# Reading a nanobody interface on a bacterial VOC domain protein

The target is a bacterial VOC domain-containing protein, possibly just one domain of it, and the binder is a nanobody.

Target sequence: MLDYADATDFRRQHYAFLVSESEFDAALSRIKTAGIAFYADFNRAGRGQINHLYGGRGLYFDDPDGHLLEIITRPYGPTPERWTETPS

Starting nanobody: QVQLQESGGGLVAAGGSLRLSCAASGNISSFKLVGWYRQAPGKERELVASILLGILFRYADSVKGRFTISRDNAKNTVYLAMASLKPEDTAVYYCAAARRLYSLDGYDDEDNFDYWGQGTQVTVSS

The predicted pose of the binder on its target:
């Protein structure tokens, strides 16, 4: 039996999570303690750095399947509808 | 085939502590999401705590500051440390896990968990 995600349409995805400032602090601490590489931008520039876009904080890191994950403390705006991820 | 088995429940006086364990038969490091739910008699099952990728931790407001979720990949086990227990914490506690993220919004909603334990009873006496 094939894994549903592996069988249908696997693509490396980008997922963004909106978190509180305290949740960001805790997550960043865990990332550092675990030795996980993190980056300031979508293209994985600024290794070991965070960004301050839209008056908040943000960072990117890879999950074990190669998906690009992002945590941010403020929504990017006022621009597109929310996180611009199309419902699947 | 993954199975989850909870243990550590029981009867405890208000103000007391318990530690629940959830042993996995498979490699727990392959799960992106692990969590604990509880269901009191006559109530809907509710999220207690969850961990996404070992990085994002979430707690129900009613348990913040009293409960701590953790996981130990070497022991293939998820834990829920419960302190300052109250009678309203009385419930069956369920361990749950997911290998993949199916939804960005509400990632720890009940429907996103693929594997569930059978539950362990926690009873807090006044």
């Amino acid at each position: 039996m094939l894994d549903y995600a592996d069988a249908t349409d696997f693509r490396r995805q980008h997922y963004a999570f909106l978190v509180s400032e305290s949740e960001f602090d805790a997550a960043l601490s865990r990332i550092k303690t675990a030795g996980i590489a993190f980056y300031a931008d979508f293209n994985r520039a600024g290794r070991g750095q965070i960004n301050h876009l839209y008056g908040g904080r943000g960072l990117y890191f890879d999950d074990p399947d190669g998906h690009l994950l992002e945590i941010i403390t403020r929504p990017y705006g006022p621009t597109p509808e929310r996180w611009t991820e199309t419902p699947s | 085939q993954v199975q989850l088995q909870e243990s550590g429940g029981g009867l405890v006086a208000a103000g007391g502590s318990l530690r629940l364990s959830c042993a996995a038969s498979g490699n727990i490091s392959s799960f992106k999401l692990v969590g604990w739910y509880r269901q009191a008699p006559g109530k809907e099952r509710e999220l207690v705590a969850s961990i996404l990728l070992g990085i994002l931790f979430r707690y129900a407001d009613s348990v913040k500051g009293r409960f701590t979720i953790s996981r130990d990949n070497a022991k293939n086990t998820v834990y829920l440390a419960m302190a300052s227990l109250k009678p309203e914490d009385t419930a069956v506690y369920y361990c749950a896990a997911a290998r993949r993220l199916y939804s960005l919004d509400g990632y720890d909603d009940e429907d996103n968990f693929d594997y569930w334990g059978q539950g362990t009873q926690v009873t807090v006496s006044s």

Numbering runs sequentially along each chain rather than following an antibody scheme. Every structure and binding outcome here is a computed prediction, with no affinity measurement behind it.

The starting design leans on its CDR2 loop. Its I55 nestles among target A27, I31, I36 and F61 and makes a backbone hydrogen bond to target R30, a helix residue that binder F57 also touches. Binder L52, L56 and, from CDR3, Y107 gather around F17 on a target strand, with L56 also reaching target I71. In CDR1, K32 forms salt bridges with target D63 and D65.

Each trial makes one or more substitutions in the current lead, the best nanobody so far, and is judged against it.

## Around the target's F17 and Y15

Problem: Are K32->A in CDR1 and L52->H and L56->F in CDR2, taken together, expected to enhance or reduce affinity?

Solution: They are expected to reduce it greatly. The model no longer places the binder with confidence. Alanine cannot keep K32's salt bridges to target D63 and D65, while both leucines on target F17 give way to rings. The blame cannot be pinned on any one substitution.

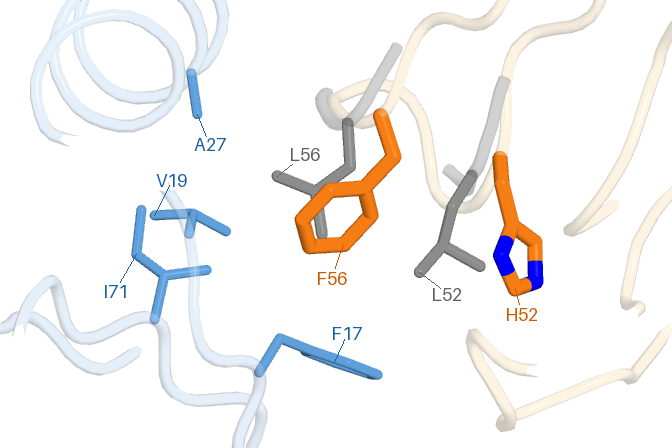
L56->F and L52->H near target F17, V19, A27 and I71, with old side chains in gray, new ones in orange and target residues in blue. The close-ups each come from a single predicted structure, whose polar contacts are dashed; the description keeps to bonds found in a majority of the models.

Problem: Is Y107->F, in CDR3, bad news for predicted binding?

Solution: No, it is good news, and the variant becomes the current lead. Both rings rest against target F17. The only chemical difference is tyrosine's hydroxyl, which may be costly to hold beside a nonpolar surface without a partner.

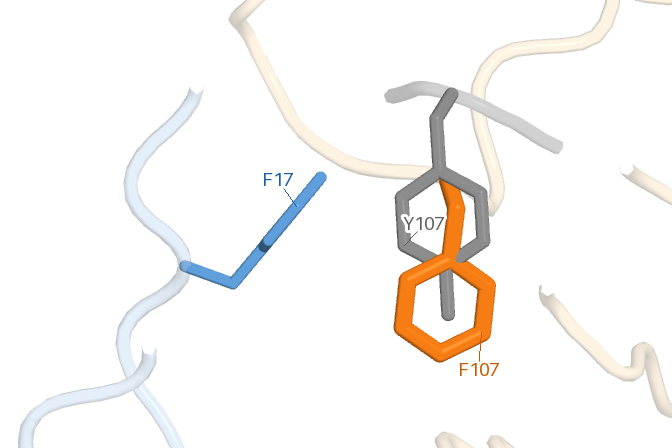
Y107->F beside target F17.

Problem: Suppose the budget covers only variants predicted to bind better. Does L104->D, in CDR3, qualify?

Solution: It qualifies; predicted binding goes up, and D104 joins the current lead. Aspartate keeps the leucine's contact with target Y15 and adds a salt bridge to target R82. That charge pairing is the likely source of the gain.

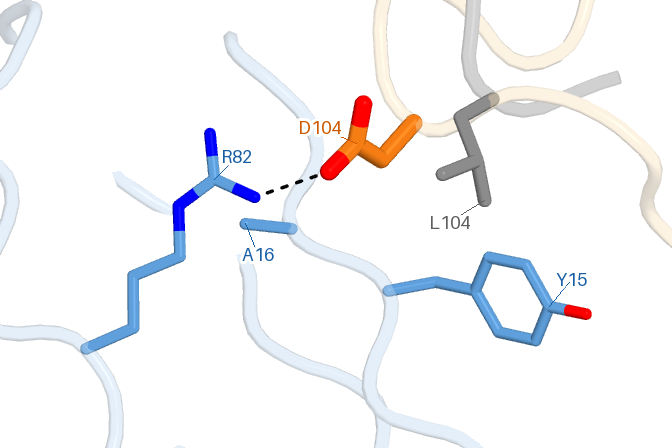
L104->D with target Y15, A16 and R82.

## CDR2 between helix and strand

Problem: Is I55->N expected to enhance or reduce affinity?

Solution: It is expected to reduce it sharply. Isoleucine fills a largely greasy pocket formed by target A27, R30, I31, I36 and F61, whereas the asparagine variant finds no reliable binding position. An amide is similar in size but needs hydrogen bond partners, which this pocket probably lacks.

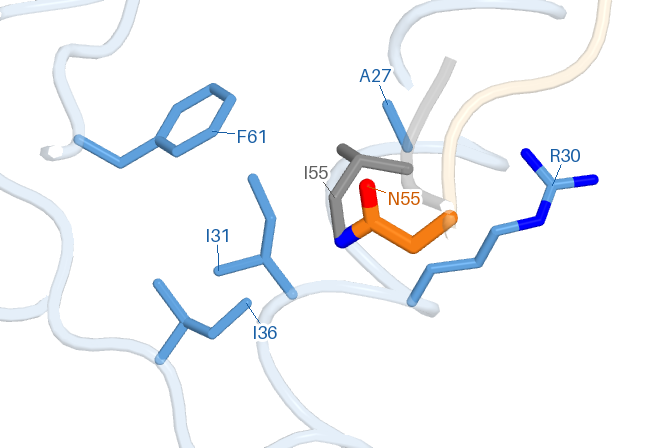
I55->N among target A27, R30, I31, I36 and F61, with the variant laid onto the earlier design's pose.

Problem: Does L56->K spell bad news for predicted binding?

Solution: Yes, very bad news. Leucine lies against target F17 and I71, and with lysine the model cannot settle on a complex. Burying a charge against these nonpolar side chains is probably too expensive.

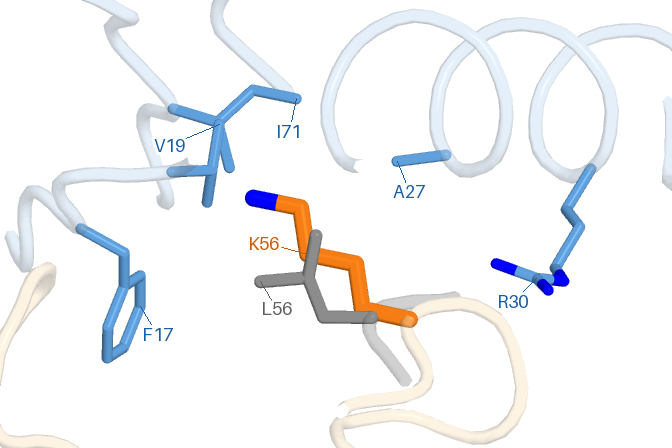
L56->K near target F17, V19, A27, R30 and I71, with the variant laid onto the earlier design's pose.

Problem: If only predicted improvements are affordable, does L56->M make the cut?

Solution: It doesn't; predicted binding goes down. Methionine touches target F17 and I71 just as leucine does, so the contacts alone do not explain the drop. Its flexible, unbranched chain may fit less snugly.

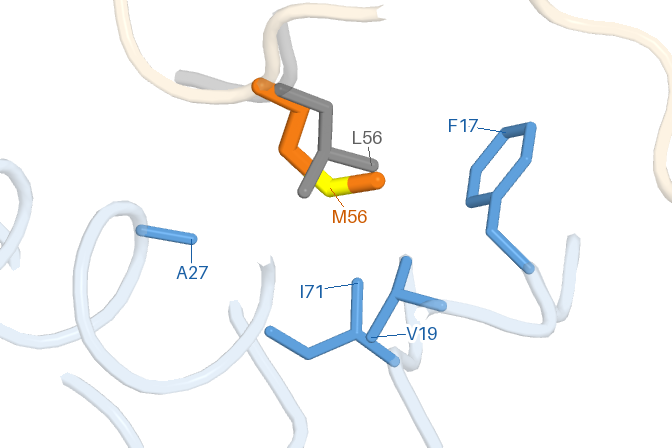
L56->M near target F17, V19, A27 and I71.

Problem: Should we expect R58->N, in CDR2, to raise or lower affinity?

Solution: Expect it to lower affinity. In the current lead, arginine hydrogen bonds to the backbone of target L18 and forms a salt bridge with target E23. Asparagine holds neither, presumably because it is short and uncharged. Binder D104 also loses touch with target Y15.

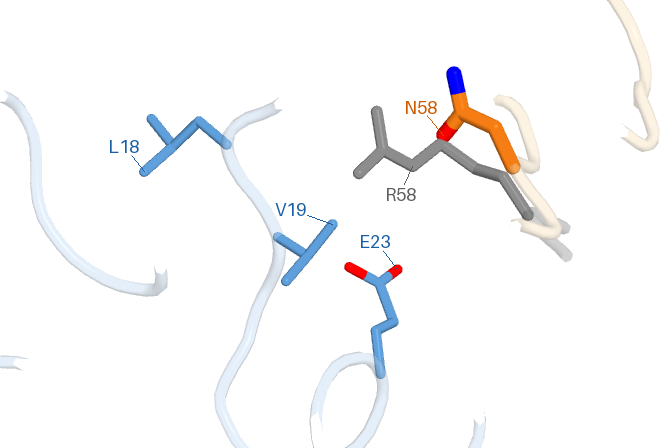
R58->N with target L18, V19 and E23.

## The target's strands and the D63 loop

Problem: Is F107->S, in CDR3, unwelcome news for modelled binding?

Solution: Yes, modelled binding weakens. Serine makes no lasting contact where phenylalanine leaned on target F17. Binder L56 picks up target V19, but the R58 salt bridge to target E23 and the D104 contact with target Y15 disappear. With the tyrosine result, this suggests that position 107 suits a large, wholly nonpolar side chain.

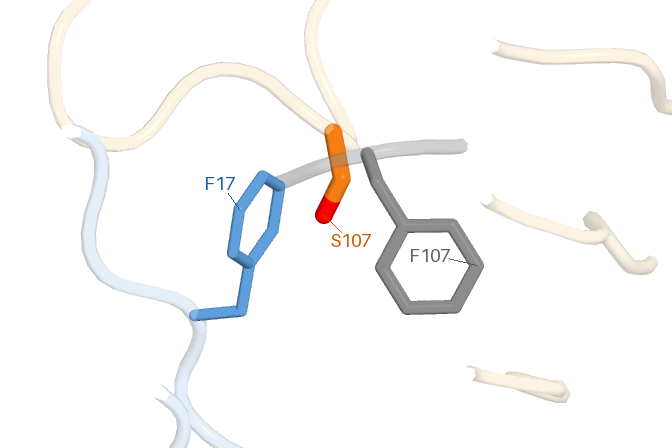
F107->S beside target F17.

Problem: On a budget reserved for predicted gains, do K32->Q, F57->H and L101->V, one in each CDR, qualify together?

Solution: They don't; predicted binding falls. Q32 only grazes target D63 and L69, giving up lysine's salt bridges. H57 stays on target R30. V101 keeps target F17 but loses leucine's packing and backbone hydrogen bond with target Y15.

The binder also shifts: its L53 moves from target P64 toward F17 and L69, its L56 trades target F17 for V19, and its I55 leaves target I36. The lost charge pairing may matter, but this trial cannot separate the substitutions.

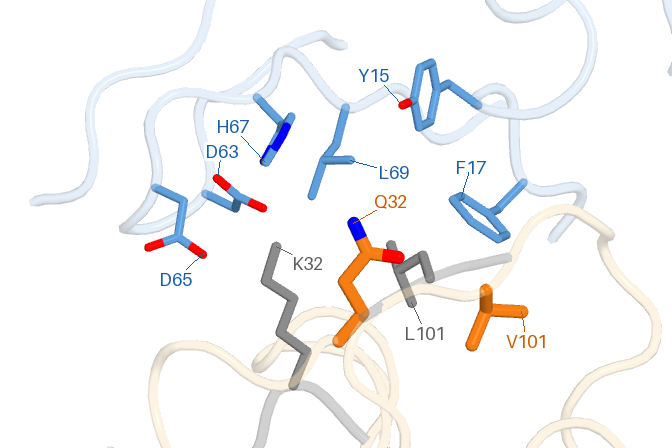
K32->Q and L101->V with target Y15, F17, D63, D65, H67 and L69.

Problem: Is L56->Q, in CDR2, expected to enhance or reduce affinity?

Solution: It is expected to reduce it by a lot. Leucine's packing on target F17 and I71 gives way to a complex the model cannot place with confidence. Glutamine is neutral, so polarity alone seems enough to upset this site, which tolerates greasy methionine better than either glutamine or lysine.

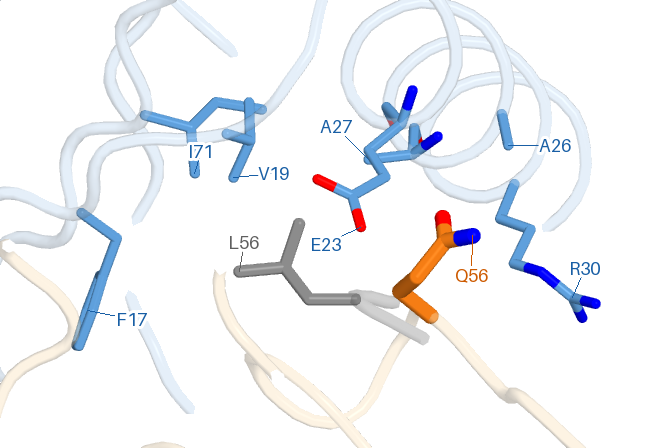
L56->Q near target F17, V19, E23, A27, R30 and I71.

Problem: Would L53->H, also in CDR2, be bad news for predicted binding?

Solution: Yes, it would. Both residues sit against target D63 and P64, so no lost contact accounts for the decline. A flat, polar ring may simply match the proline less well than leucine does.

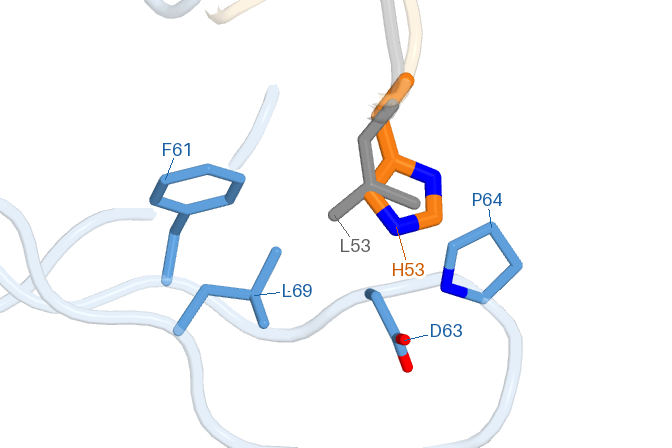
L53->H near target F61, D63, P64 and L69.

Problem: With funds only for predicted improvements, does the CDR2 trio L53->R, I55->F and F57->L qualify?

Solution: It doesn't; predicted binding drops steeply. R53 keeps target P64 and gains a salt bridge to target D63, and L57 still touches target R30. F55 retains target R30 and I31 but loses A27, I36 and F61.

Elsewhere, binder L56 swaps target I71 for V19, while CDR3 gains hydrogen bonds to the target A16 backbone and loses contacts with target Y15. The new polar bonds do not rescue the design. Poorer pocket filling is a plausible cause, though no substitution is isolated here.

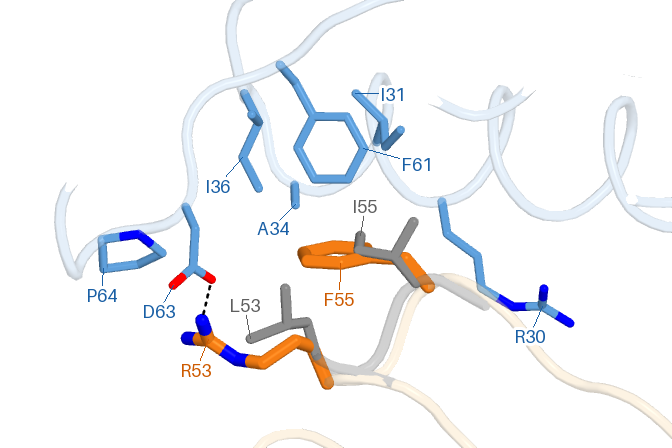
I55->F and L53->R with target R30, I31, I36, F61, D63 and P64.

## The rim and the core

Problem: Is D105->G, in CDR3, expected to strengthen or weaken binding?

Solution: It is expected to strengthen it, and G105 enters the current lead. Aspartate has no stable contact with the target, and glycine just brushes target F17. Binder L101 gains target L69, while D104 lets go of target Y15. Shedding a charge or freeing the backbone may help the loop settle.

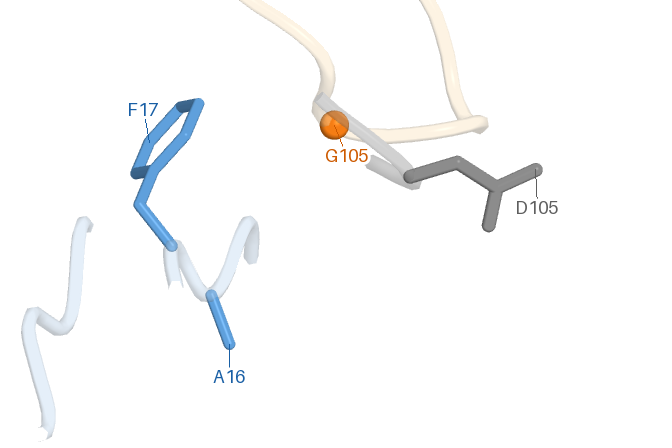
D105->G near target A16 and F17, with the old binder laid onto the new pose.

Problem: Is D109->Y, further along CDR3, bad news for computed binding?

Solution: Yes, computed binding declines. Neither residue holds a steady contact with the target, so the interface offers no direct explanation.

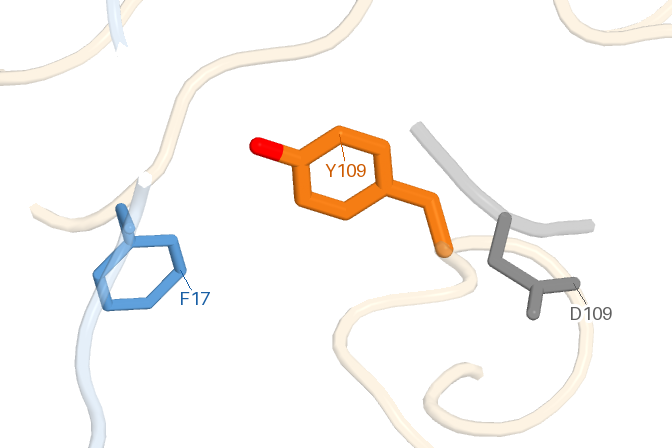
D109->Y with target F17.

Problem: If we pay only for predicted gains, does I55->Y, in CDR2, qualify?

Solution: It doesn't; predicted binding falls a long way. Tyrosine touches target R30, I31 and F61 but loses target A27 and the backbone hydrogen bond to R30. Binder F107 gains target V19, and L101 loses target L69. Given that asparagine also fares badly here, the pocket seems to need a side chain that is both compact and nonpolar.

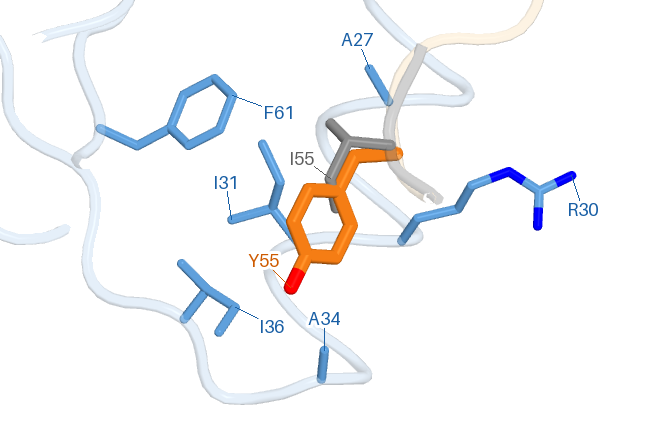
I55->Y among target A27, R30, I31, A34, I36 and F61.

Problem: Is L33->A, in CDR1, expected to enhance or reduce affinity?

Solution: It is expected to reduce it. Neither side chain engages the target, yet binder L53 loses target P64 and binder L101 loses target L69. The bulk at position 33 may brace the binding loops from within the nanobody.

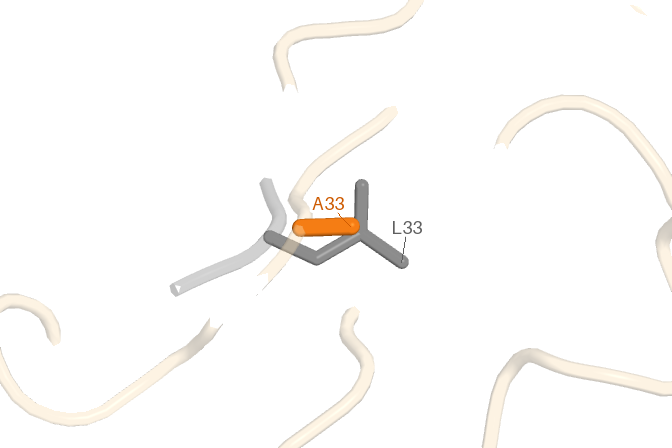
L33->A, with no target residue close enough to draw.

Problem: Is L52->I, in CDR2, bad news for predicted binding?

Solution: Yes, seriously so. Isoleucine still meets target F17, but the binder shifts, parting its L53 from target P64 and breaking its R58 hydrogen bond to target L18. The two residues are isomers, so shape is the likely culprit: branching closer to the backbone may nudge CDR2 out of place.

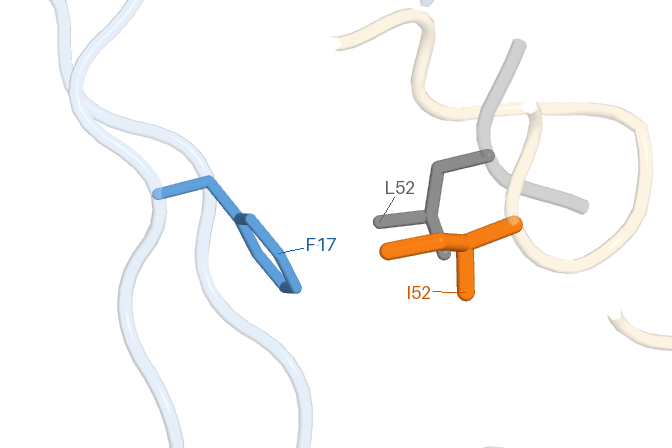
L52->I beside target F17.

Problem: Under the same budget, does the combination of L33->I, G54->N and D109->Y, one in each CDR, qualify as a predicted improvement?

Solution: It qualifies; predicted binding rises, and all three pass into the current lead. Positions 33 and 109 still make no steady target contact, and N54 only skims target R30, as glycine did. Binder L56 gains target V19, and L101 gains packing on target F17 while losing its backbone hydrogen bond to target Y15.

The effect is probably indirect, and no single substitution can claim it. D109->Y is predicted to hurt on its own, so either the others outweigh it or its effect depends on them.

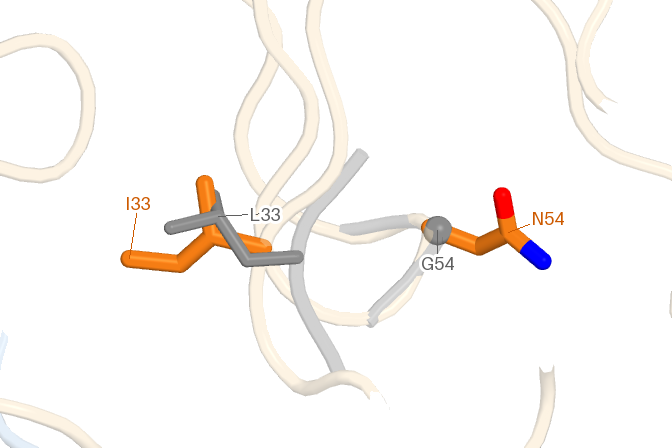
G54->N and L33->I, with no target residue close enough to draw.

Problem: Is N54->D, in CDR2, expected to enhance or reduce affinity?

Solution: It is expected to reduce it, so N54 stays. Aspartate, like asparagine, merely grazes target R30 and forms no salt bridge with it. Binder L101 regains its backbone hydrogen bond to target Y15. These contacts do not explain the loss, though an unpaired charge at the interface edge could be costly.

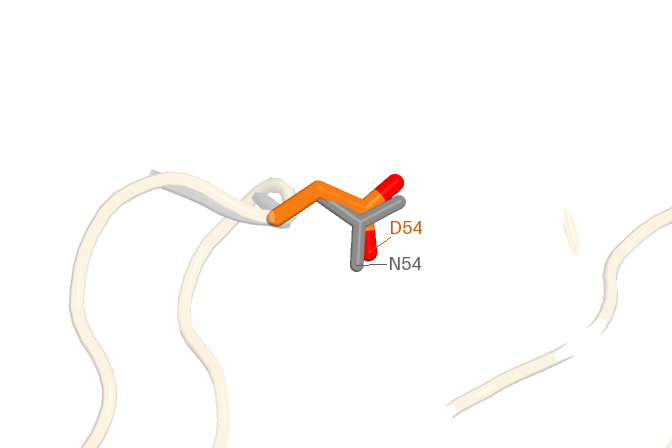
N54->D, with no target residue close enough to draw.

## The whole interface

The best design overall carries L33->I, G54->N, L104->D, D105->G, Y107->F and D109->Y. It is predicted to bind far better than the start, with a confidently modelled interface.

Final nanobody: QVQLQESGGGLVAAGGSLRLSCAASGNISSFKIVGWYRQAPGKERELVASILLNILFRYADSVKGRFTISRDNAKNTVYLAMASLKPEDTAVYYCAAARRLYSDGGFDYEDNFDYWGQGTQVTVSS

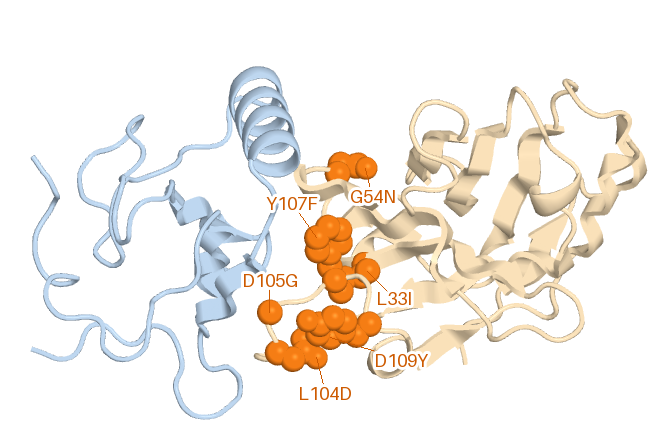
The final complex, with the target in pale blue, the binder in pale orange and side chains that differ from the start as orange spheres.

The predictions favor a closely fitted, nonpolar CDR2 core. That means isoleucine at 55 for the pocket of target A27, R30, I31 and F61, leucine at 56 against target F17, V19 and I71, and leucine at 52 on target F17. Binder F107 and L101 complete the cover over F17, with L101 also reaching target Y15 and L69. Binder L53 rests on target D63 and P64, and F57 on target R30.

Around that core, they favor charges with partners: binder R58 for target E23, and K32 for target D63 and D65, although K32 is never changed alone. Binder D104 helps when introduced, but its salt bridge to target R82 is not among the final contacts. Glycine at 105 and neutral asparagine at 54 are each preferred to aspartate.

The predictions argue against polar side chains at 55 or 56, a bulky ring at 55, and shrinking 33, 58 or 107. They also caution against assuming that similar residues are interchangeable, since even isoleucine for leucine at 52 carries a large predicted cost.